Edits to a minibinder against glycine cleavage system protein H

The target was glycine cleavage system protein H from Enterobacterales.

Target sequence: MKTKVMKFTPYFEWVNHYYQAQYRVGITEFAQQTLGEIVYLELPQPGSLVKKDEPCGFVESRKSVVDILAPLSGVIVAENRSLIMNPKQINQSPYEEGWLFTIETDDTQQWNSLLESEPHLENGRGIQND

Starting binder sequence: MEFKEFFKKFAAIASGQDYEEFKKLLTLEDFEELVSQLEEKNGFFGGKIVEFENYSPEEVKLIRFLFKYRHEQIKKR

Predicted structure:
């Protein structure tokens, strides 16, 4: 049985433990609302090595461009190719069809270190508390 | 070199030229420096967002080119 467990980065990315050692990555509802309509992106290619907190792609909206930072170190095993022709899927369904890529890693310590909830939305009162 | 100073020097070249020809005028270190200046502005995403409203349409074209070029280099590493 597959159980979806969602964690977060301080950069408004979500991470699902997807399948065995594979983790699916996207941006949150807050992130897609803040960016506006997504019109272009570059994703890391399958087979690529990525390092936690380093740029591995970017997203462009009509008003901005932002780096995608790898939430975990590991190997990219899939990218969401449907976004190439329809980047608005990120706006329409950020947690489902709008996923970006899948990382394979056995570094459970990095996974355990991710945030259990979105830092801004969970507190709703401005400054974050530990 | 500041991004706006850089853009002024190459504005005539950027307007109507192929961006592949444009990258022949710059070293990789020039591109990394320019992108770093853009990304150092603070924002929701840990200072990694570049807002287009601070730039002219022509400057936005250069910004988009710089991000594409940088990520092409990252993929090769």
């Amino acid at each position: 049985m597959k159980t979806k467990v969602m964690k977060f980065t301080p950069y408004f990315e979500w991470v699902n433990h997807y399948y065995q050692a594979q983790y699916r990555v996207g941006i949150t509802e807050f992130a897609q609302q803040t960016l506006g309509e997504i019109v272009y992106l570059e994703l890391p290619q399958p087979g690529s090595l990525v390092k936690k907190d380093e740029p591995c792609g970017f997203v462009e909206s009509r008003k901005s461009v932002v780096d995608i930072l790898a939430p975990l170190s590991g190997v990219i095993v899939a990218e969401n190719r449907s976004l190439i022709m329809n980047p608005k899927q990120i706006n329409q369904s950020p947690y489902e069809e709008g996923w970006l890529f899948t990382i394979e890693t056995d570094d459970t310590q990095q996974w355990n270190s991710l945030l259990e909830s979105e830092p801004h939305l969970e507190n709703g009162r401005g400054i974050q508390n530990d | 070199m500041e991004f706006k100073e850089f853009f002024k020097k190459f504005a005539a070249i950027a307007s109507g030229q192929d961006y592949e020809e444009f990258k022949k005028l710059l070293t990789l270190e020039d591109f990394e420096e320019l992108v770093s200046q853009l990304e150092e502005k603070n924002g929701f995403f840990g200072g990694k967002i570049v807002e287009f409203e601070n730039y002219s349409p022509e400057e936005v074209k250069l910004i988009r080119f710089l991000f594409k070029y940088r990520h092409e280099q990252i993929k090769k590493r």

All structures here, and every gain, loss or lack of change in binding, were computed rather than measured.

Mutant 1. The edit was K68→L, in helix 4 of the starting binder, where the lysine only grazed target Y40 and F58. Predicted binding was stronger, and this mutant became the current lead. The leucine packed against both rings, probably because a branched hydrocarbon suited this aromatic patch better than a flexible, charged side chain.

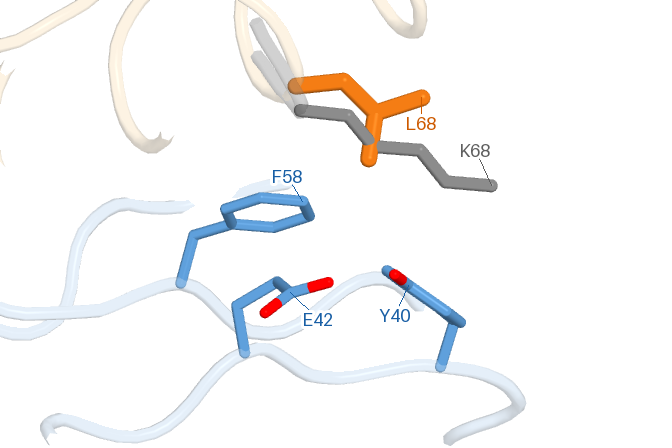
K68→L near target Y40, E42 and F58, with the old side chain in gray, the new one in orange and target residues in blue. Here and below, any dashes link polar atoms that lie close in one sampled model; the text goes by what most predictions agree on, which may be fewer bonds.

Mutant 2. L68→F replaced the leucine lying against target Y40 and F58. The predicted effect was negative, so leucine stayed. Phenylalanine touched the same two residues, and the contacts alone did not explain the loss. Its larger, flat ring may have fitted less comfortably.

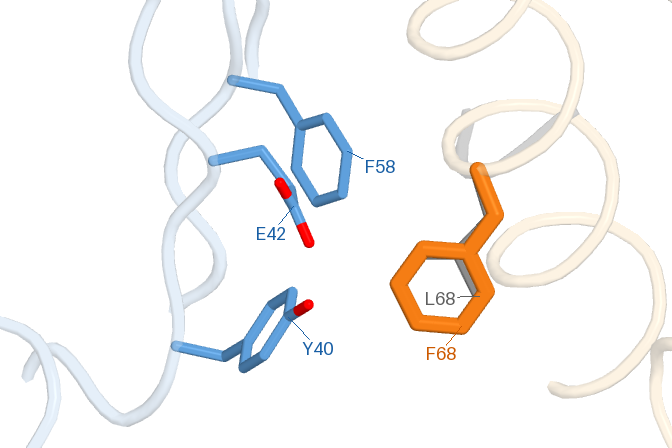
L68→F with target Y40, E42 and F58.

Mutant 3. G47→I added a side chain at a binder loop position that lightly touched target V66, D67 and L69. Predicted binding was much weaker, and the edit was dropped. The isoleucine only brushed target D67. Binder K48 gained a backbone hydrogen bond to that residue, but binder I49 lost its packing on target L35. The loop may have needed glycine's small size or backbone freedom.

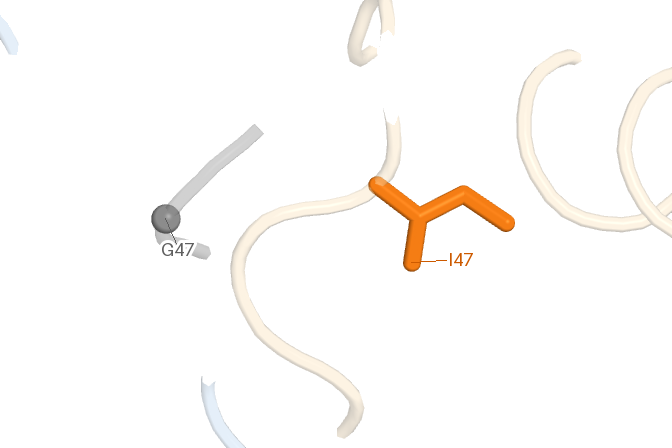
G47→I, with the old binder laid onto the new pose and no target residue near enough to draw.

Mutant 4. Three edits were made in helix 4: F67→G, R70→K and I74→N. Binder F67 had rested on target F58, V65, V66 and D67, while R70 grazed target P55 and I74 packed against it. The combination was predicted to be very harmful and was discarded. Glycine kept only a faint contact with target F58, lysine packed on P55, and asparagine hydrogen-bonded to the P55 backbone. Binder F44 and F45 gained contacts, but binder V50 stopped packing on target V65 and binder K75 lost its salt bridge to target E42. Removing the ring was a plausible cause, though the edits could not be separated.

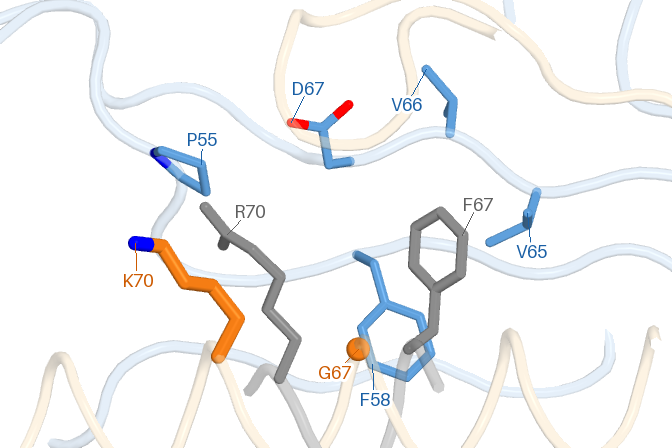
F67→G and R70→K with target P55, F58, V65, V66 and D67.

Mutant 5. This mutant combined F45→L, R64→A and F67→I. In the current lead, loop residue F45 skimmed target P55 and D67, R64 in helix 4 formed a salt bridge with target E60, and F67 covered target F58 and V65 through D67. Predicted binding fell sharply, and none of the edits was kept. No reliable pose emerged, so new contacts could not be read. Losing a charge pair and two rings at once may have removed too much support.

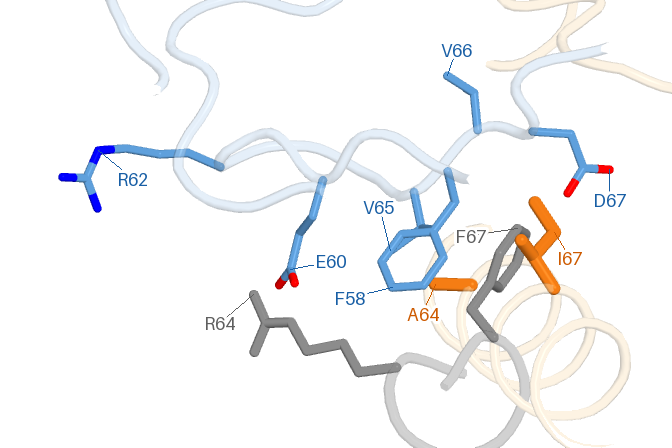
F67→I and R64→A with target F58, E60, R62, V65, V66 and D67.

Mutant 6. I63→Y changed a helix 4 residue that made only marginal contact with target V65. The predicted effect was strongly negative, and isoleucine was retained. The mutant could not be placed on the target with confidence. So small an original contact did not account for this, but the isoleucine may have supported the binder's own packing.

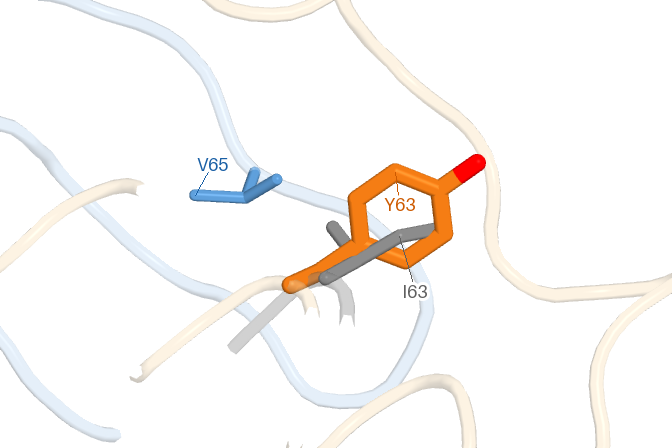
I63→Y beside target V65.

Mutant 7. F67→L was made alone, replacing the ring that lay over target F58, V65, V66 and D67. Predicted binding was weaker, and the current lead stood. Leucine still packed on target F58 and V65 but no longer on V66 or D67. Further along the helix, binder L68, H71 and K75 picked up contacts with target E42, L43 and Q45, respectively, while H71 left target F58 and the K75 salt bridge broke. Leucine seemed to fill only part of the ring's space.

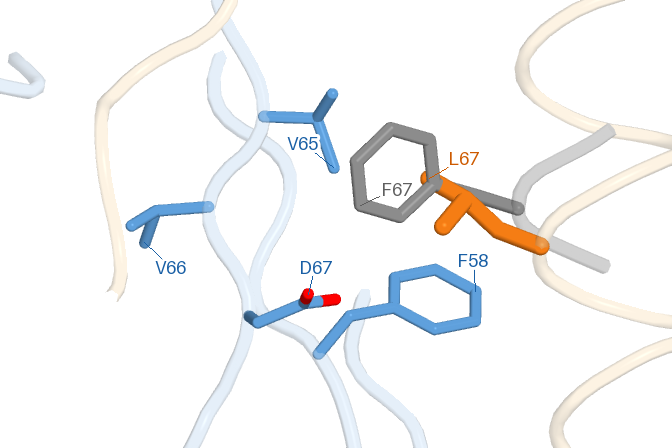
F67→L with target F58, V65, V66 and D67.

Mutant 8. The edits were F52→M, I63→K and F67→L. Binder loop residue F52 had packed against target E60 and R62 through V65, with a backbone hydrogen bond to target K63. Binder I63 had grazed target V65, and F67 had covered the patch around F58 and V65. Together the edits were predicted to be very harmful, and they were set aside. No dependable pose was found. Since F67→L alone had cost less, one or both of the other edits probably added to the loss.

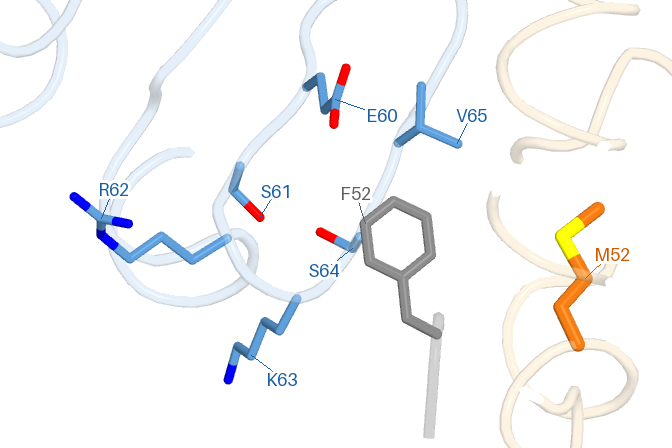
F52→M laid onto the earlier design's pose, with target E60, S61, R62, K63, S64 and V65.

Mutant 9. F52→D put an acid in place of the ring that lay along target E60 and R62 through V65. Predicted binding was far weaker, so phenylalanine stayed. The aspartate made no consistent contact, and the binder shifted. Binder I49 now met target F12 and A31, and binder V60 met target E60, but binder V50 lost its backbone hydrogen bond and packing with target V65. The K75 salt bridge also disappeared. The ring had probably anchored the loop against the target strand.

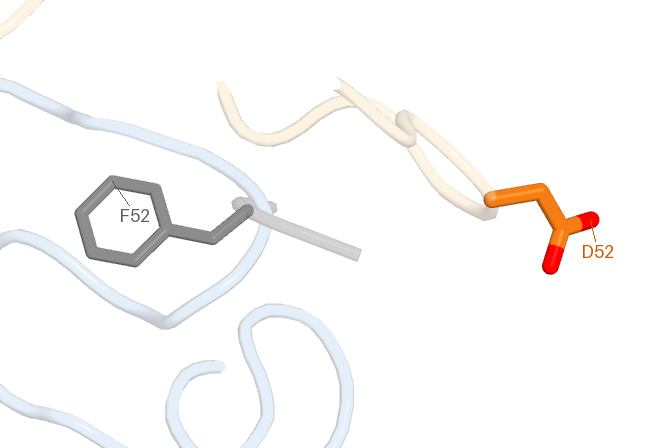
F52→D, with the old binder laid onto the new pose and no target residue within drawing range.

Mutant 10. H71→Y altered a helix 4 residue that packed on target F58. The edit was predicted to be harmful and was not kept. Tyrosine reached target E42, L43, C56, G57 and F58 and hydrogen-bonded to the L43 backbone, but binder K75 lost its salt bridge to E42. The long, rigid side chain may have gained its contacts at that neighbor's expense.

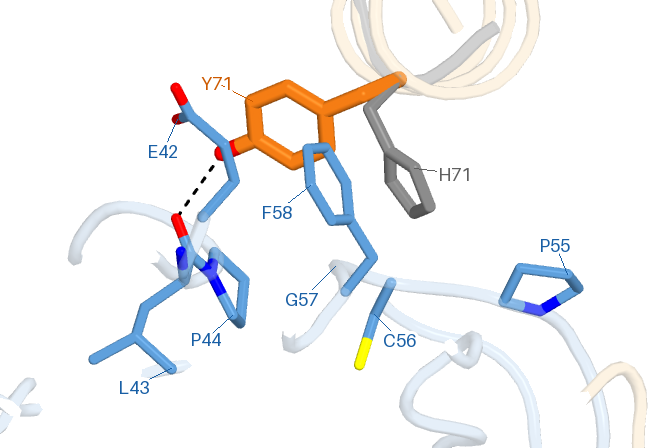
H71→Y with target E42, L43, P44, P55, C56, G57 and F58.

Mutant 11. G46→P, R70→K and H71→M were made together. Binder loop residue G46 had lightly touched target Y11, D67 and L69, while R70 grazed target P55 and H71 rested on target F58. The predicted effect was positive, and the mutant became the current lead. Proline packed on target P55 and L69, lysine formed a salt bridge with D67, and methionine spread over E42, C56, G57 and F58. Proline may have stiffened the loop, and flexible methionine may have fitted where tyrosine had been awkward, but no single edit could be credited.

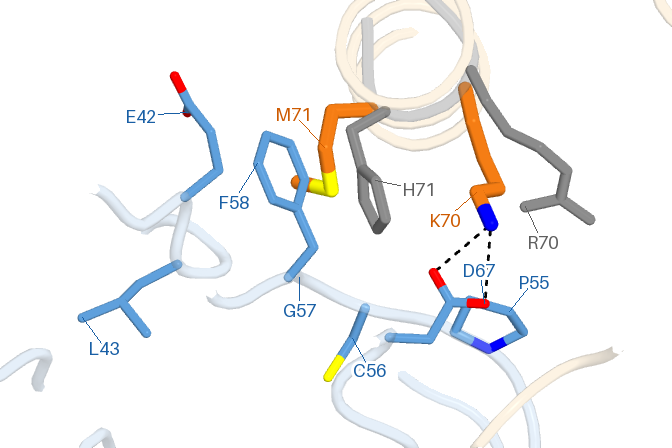
H71→M and R70→K with target E42, L43, P55, C56, G57, F58 and D67.

Mutant 12. E53→P changed a binder loop residue that had no persistent contact with the target. Predicted binding weakened, and glutamate was retained. The proline just brushed target K63, which did not explain the result. It may have constrained the backbone next to binder F52.

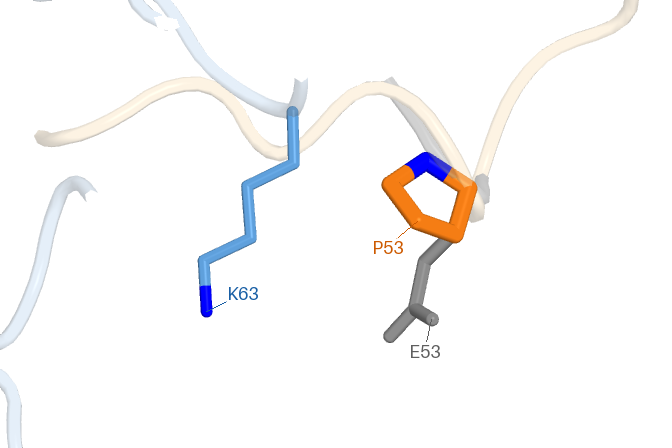
E53→P beside target K63.

Mutant 13. F52→E replaced the loop phenylalanine that contacted target E60 and R62 through V65. A strongly negative effect was predicted, and the edit was dropped. The complex had no trustworthy pose. As with aspartate, an acid probably could not replace the ring's broad packing, even with target R62 and K63 nearby, and target E60 may have repelled it.

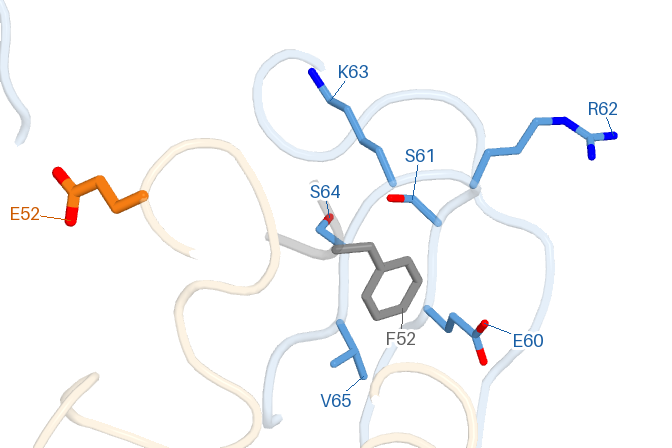
F52→E laid onto the earlier design's pose, with target E60, S61, R62, K63, S64 and V65.

Mutant 14. F44→Y added a hydroxyl to a binder loop ring that made only light contact with target D67. The edit was predicted to be helpful, and this mutant took over as the current lead. The tyrosine hydrogen-bonded to target D67, probably giving the carboxylate a polar partner that phenylalanine could not supply.

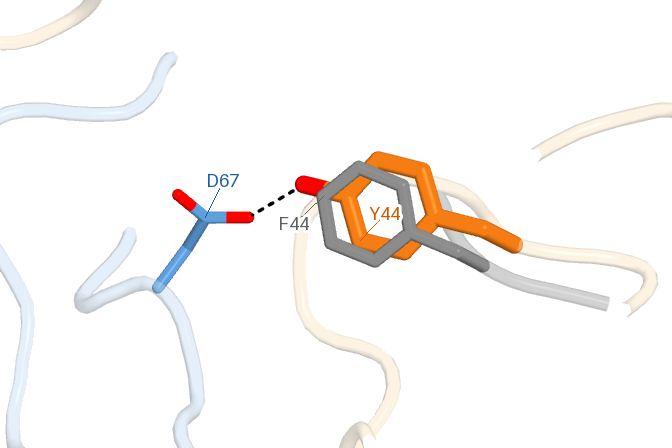
F44→Y beside target D67.

Mutant 15. F67→D exchanged the helix 4 ring on target F58, V65, V66 and D67 for a short acid. Predicted binding was much weaker, so the ring stayed. The aspartate packed only on target F58 and sat close to the like charge of target D67. Lost nonpolar coverage and repulsion probably both contributed.

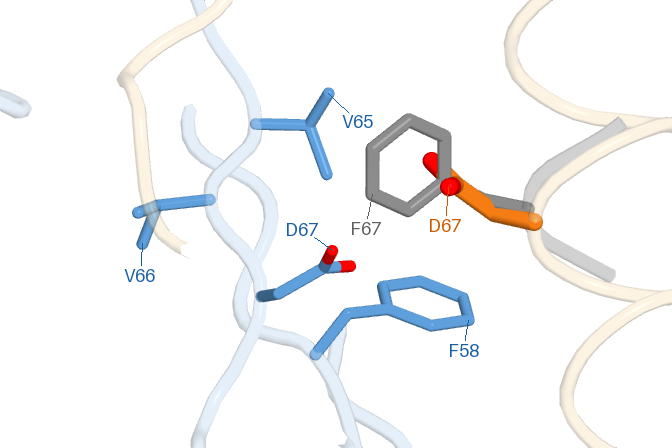
F67→D with target F58, V65, V66 and D67.

Mutant 16. K75→R changed the helix 4 lysine that formed a salt bridge with target E42. The edit was predicted to be harmless, with binding about the same, and the current lead kept its lysine. Arginine preserved the bridge and added a hydrogen bond to the backbone of target L43, while binder P46 regained packing on target L69. The positive charge seemed to matter more than which residue carried it.

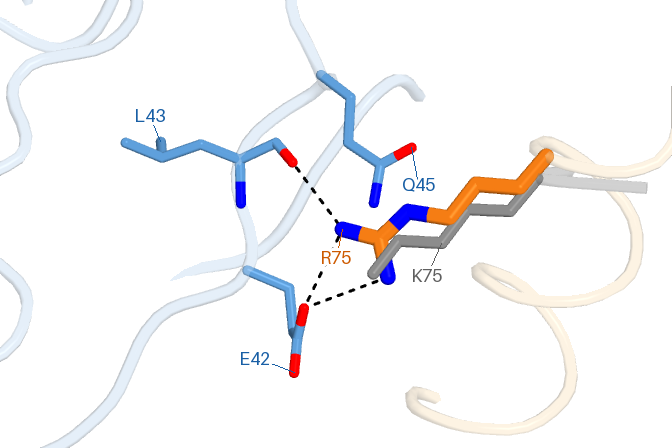
K75→R with target E42, L43 and Q45.

Mutant 17. G47→R replaced the loop glycine, whose backbone now hydrogen-bonded to target D67. The predicted effect was strongly negative, and glycine was kept. Arginine packed on target Y11, E13 and V66, hydrogen-bonded to the Y11 backbone and formed a salt bridge with E13. However, the bond to D67 was gone, and binder L68 came off target Y40. As with isoleucine, a large side chain here seemed to disturb how the rest of the binder sat.

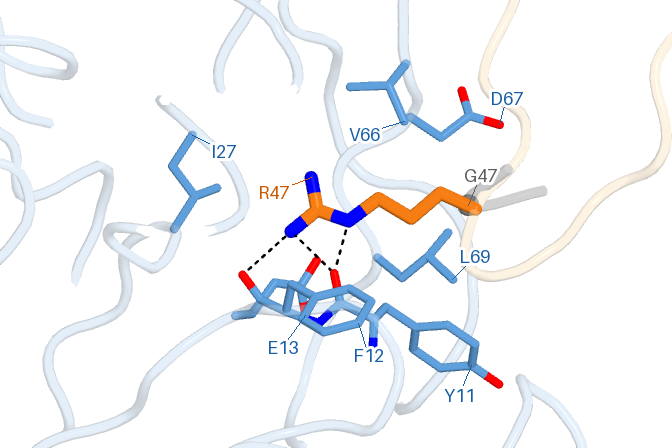
G47→R with target Y11, F12, E13, I27, V66, D67 and L69.

The best design was mutant 14, carrying F44→Y, G46→P, K68→L, R70→K and H71→M. Its predicted binding was far stronger than that of the starting binder, and its interface was modelled with confidence.

Final binder sequence: MEFKEFFKKFAAIASGQDYEEFKKLLTLEDFEELVSQLEEKNGYFPGKIVEFENYSPEEVKLIRFLFLYKMEQIKKR

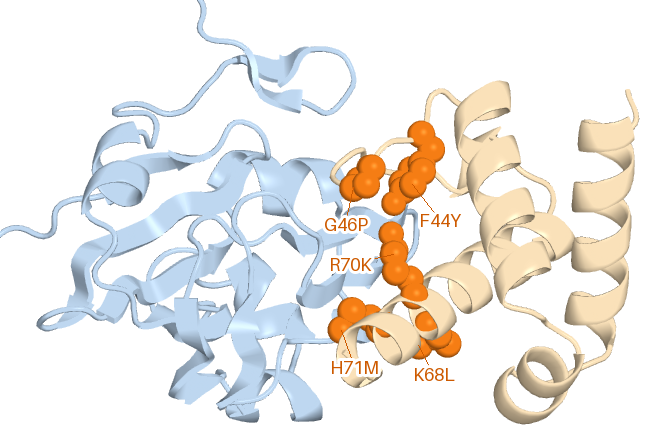
The final complex, with the target in pale blue, the binder in pale orange and side chains that differ from the start as orange spheres.

On this target, the predictions favored nonpolar cover for the strand surface around Y40, F58, V65 and V66. Binder helix 4 supplied it with phenylalanine at 67, leucine at 68 and methionine at 71, the last supported only as part of a combined change. In the binder loop, the predictions favored phenylalanine at 52 and glycine at 47. Binder V50 and F52 paired their backbones with target V65 and K63, while binder I49 packed on target L35 and V66, and P46 and I74 on target P55.

The favored design also gave the target's acids partners. Target D67 hydrogen-bonded to binder Y44 and the G47 backbone and formed a salt bridge with K70. Target E60 paired with binder R64, target E54 with binder R77, and target E42 with either lysine or arginine at binder 75.

The predictions argued against acids at binder 52 or 67, smaller side chains at 67, bulk at 47, phenylalanine at 68, tyrosine at 63 or 71, and proline at 53. Extra contacts at one position were not enough when established ones were lost elsewhere.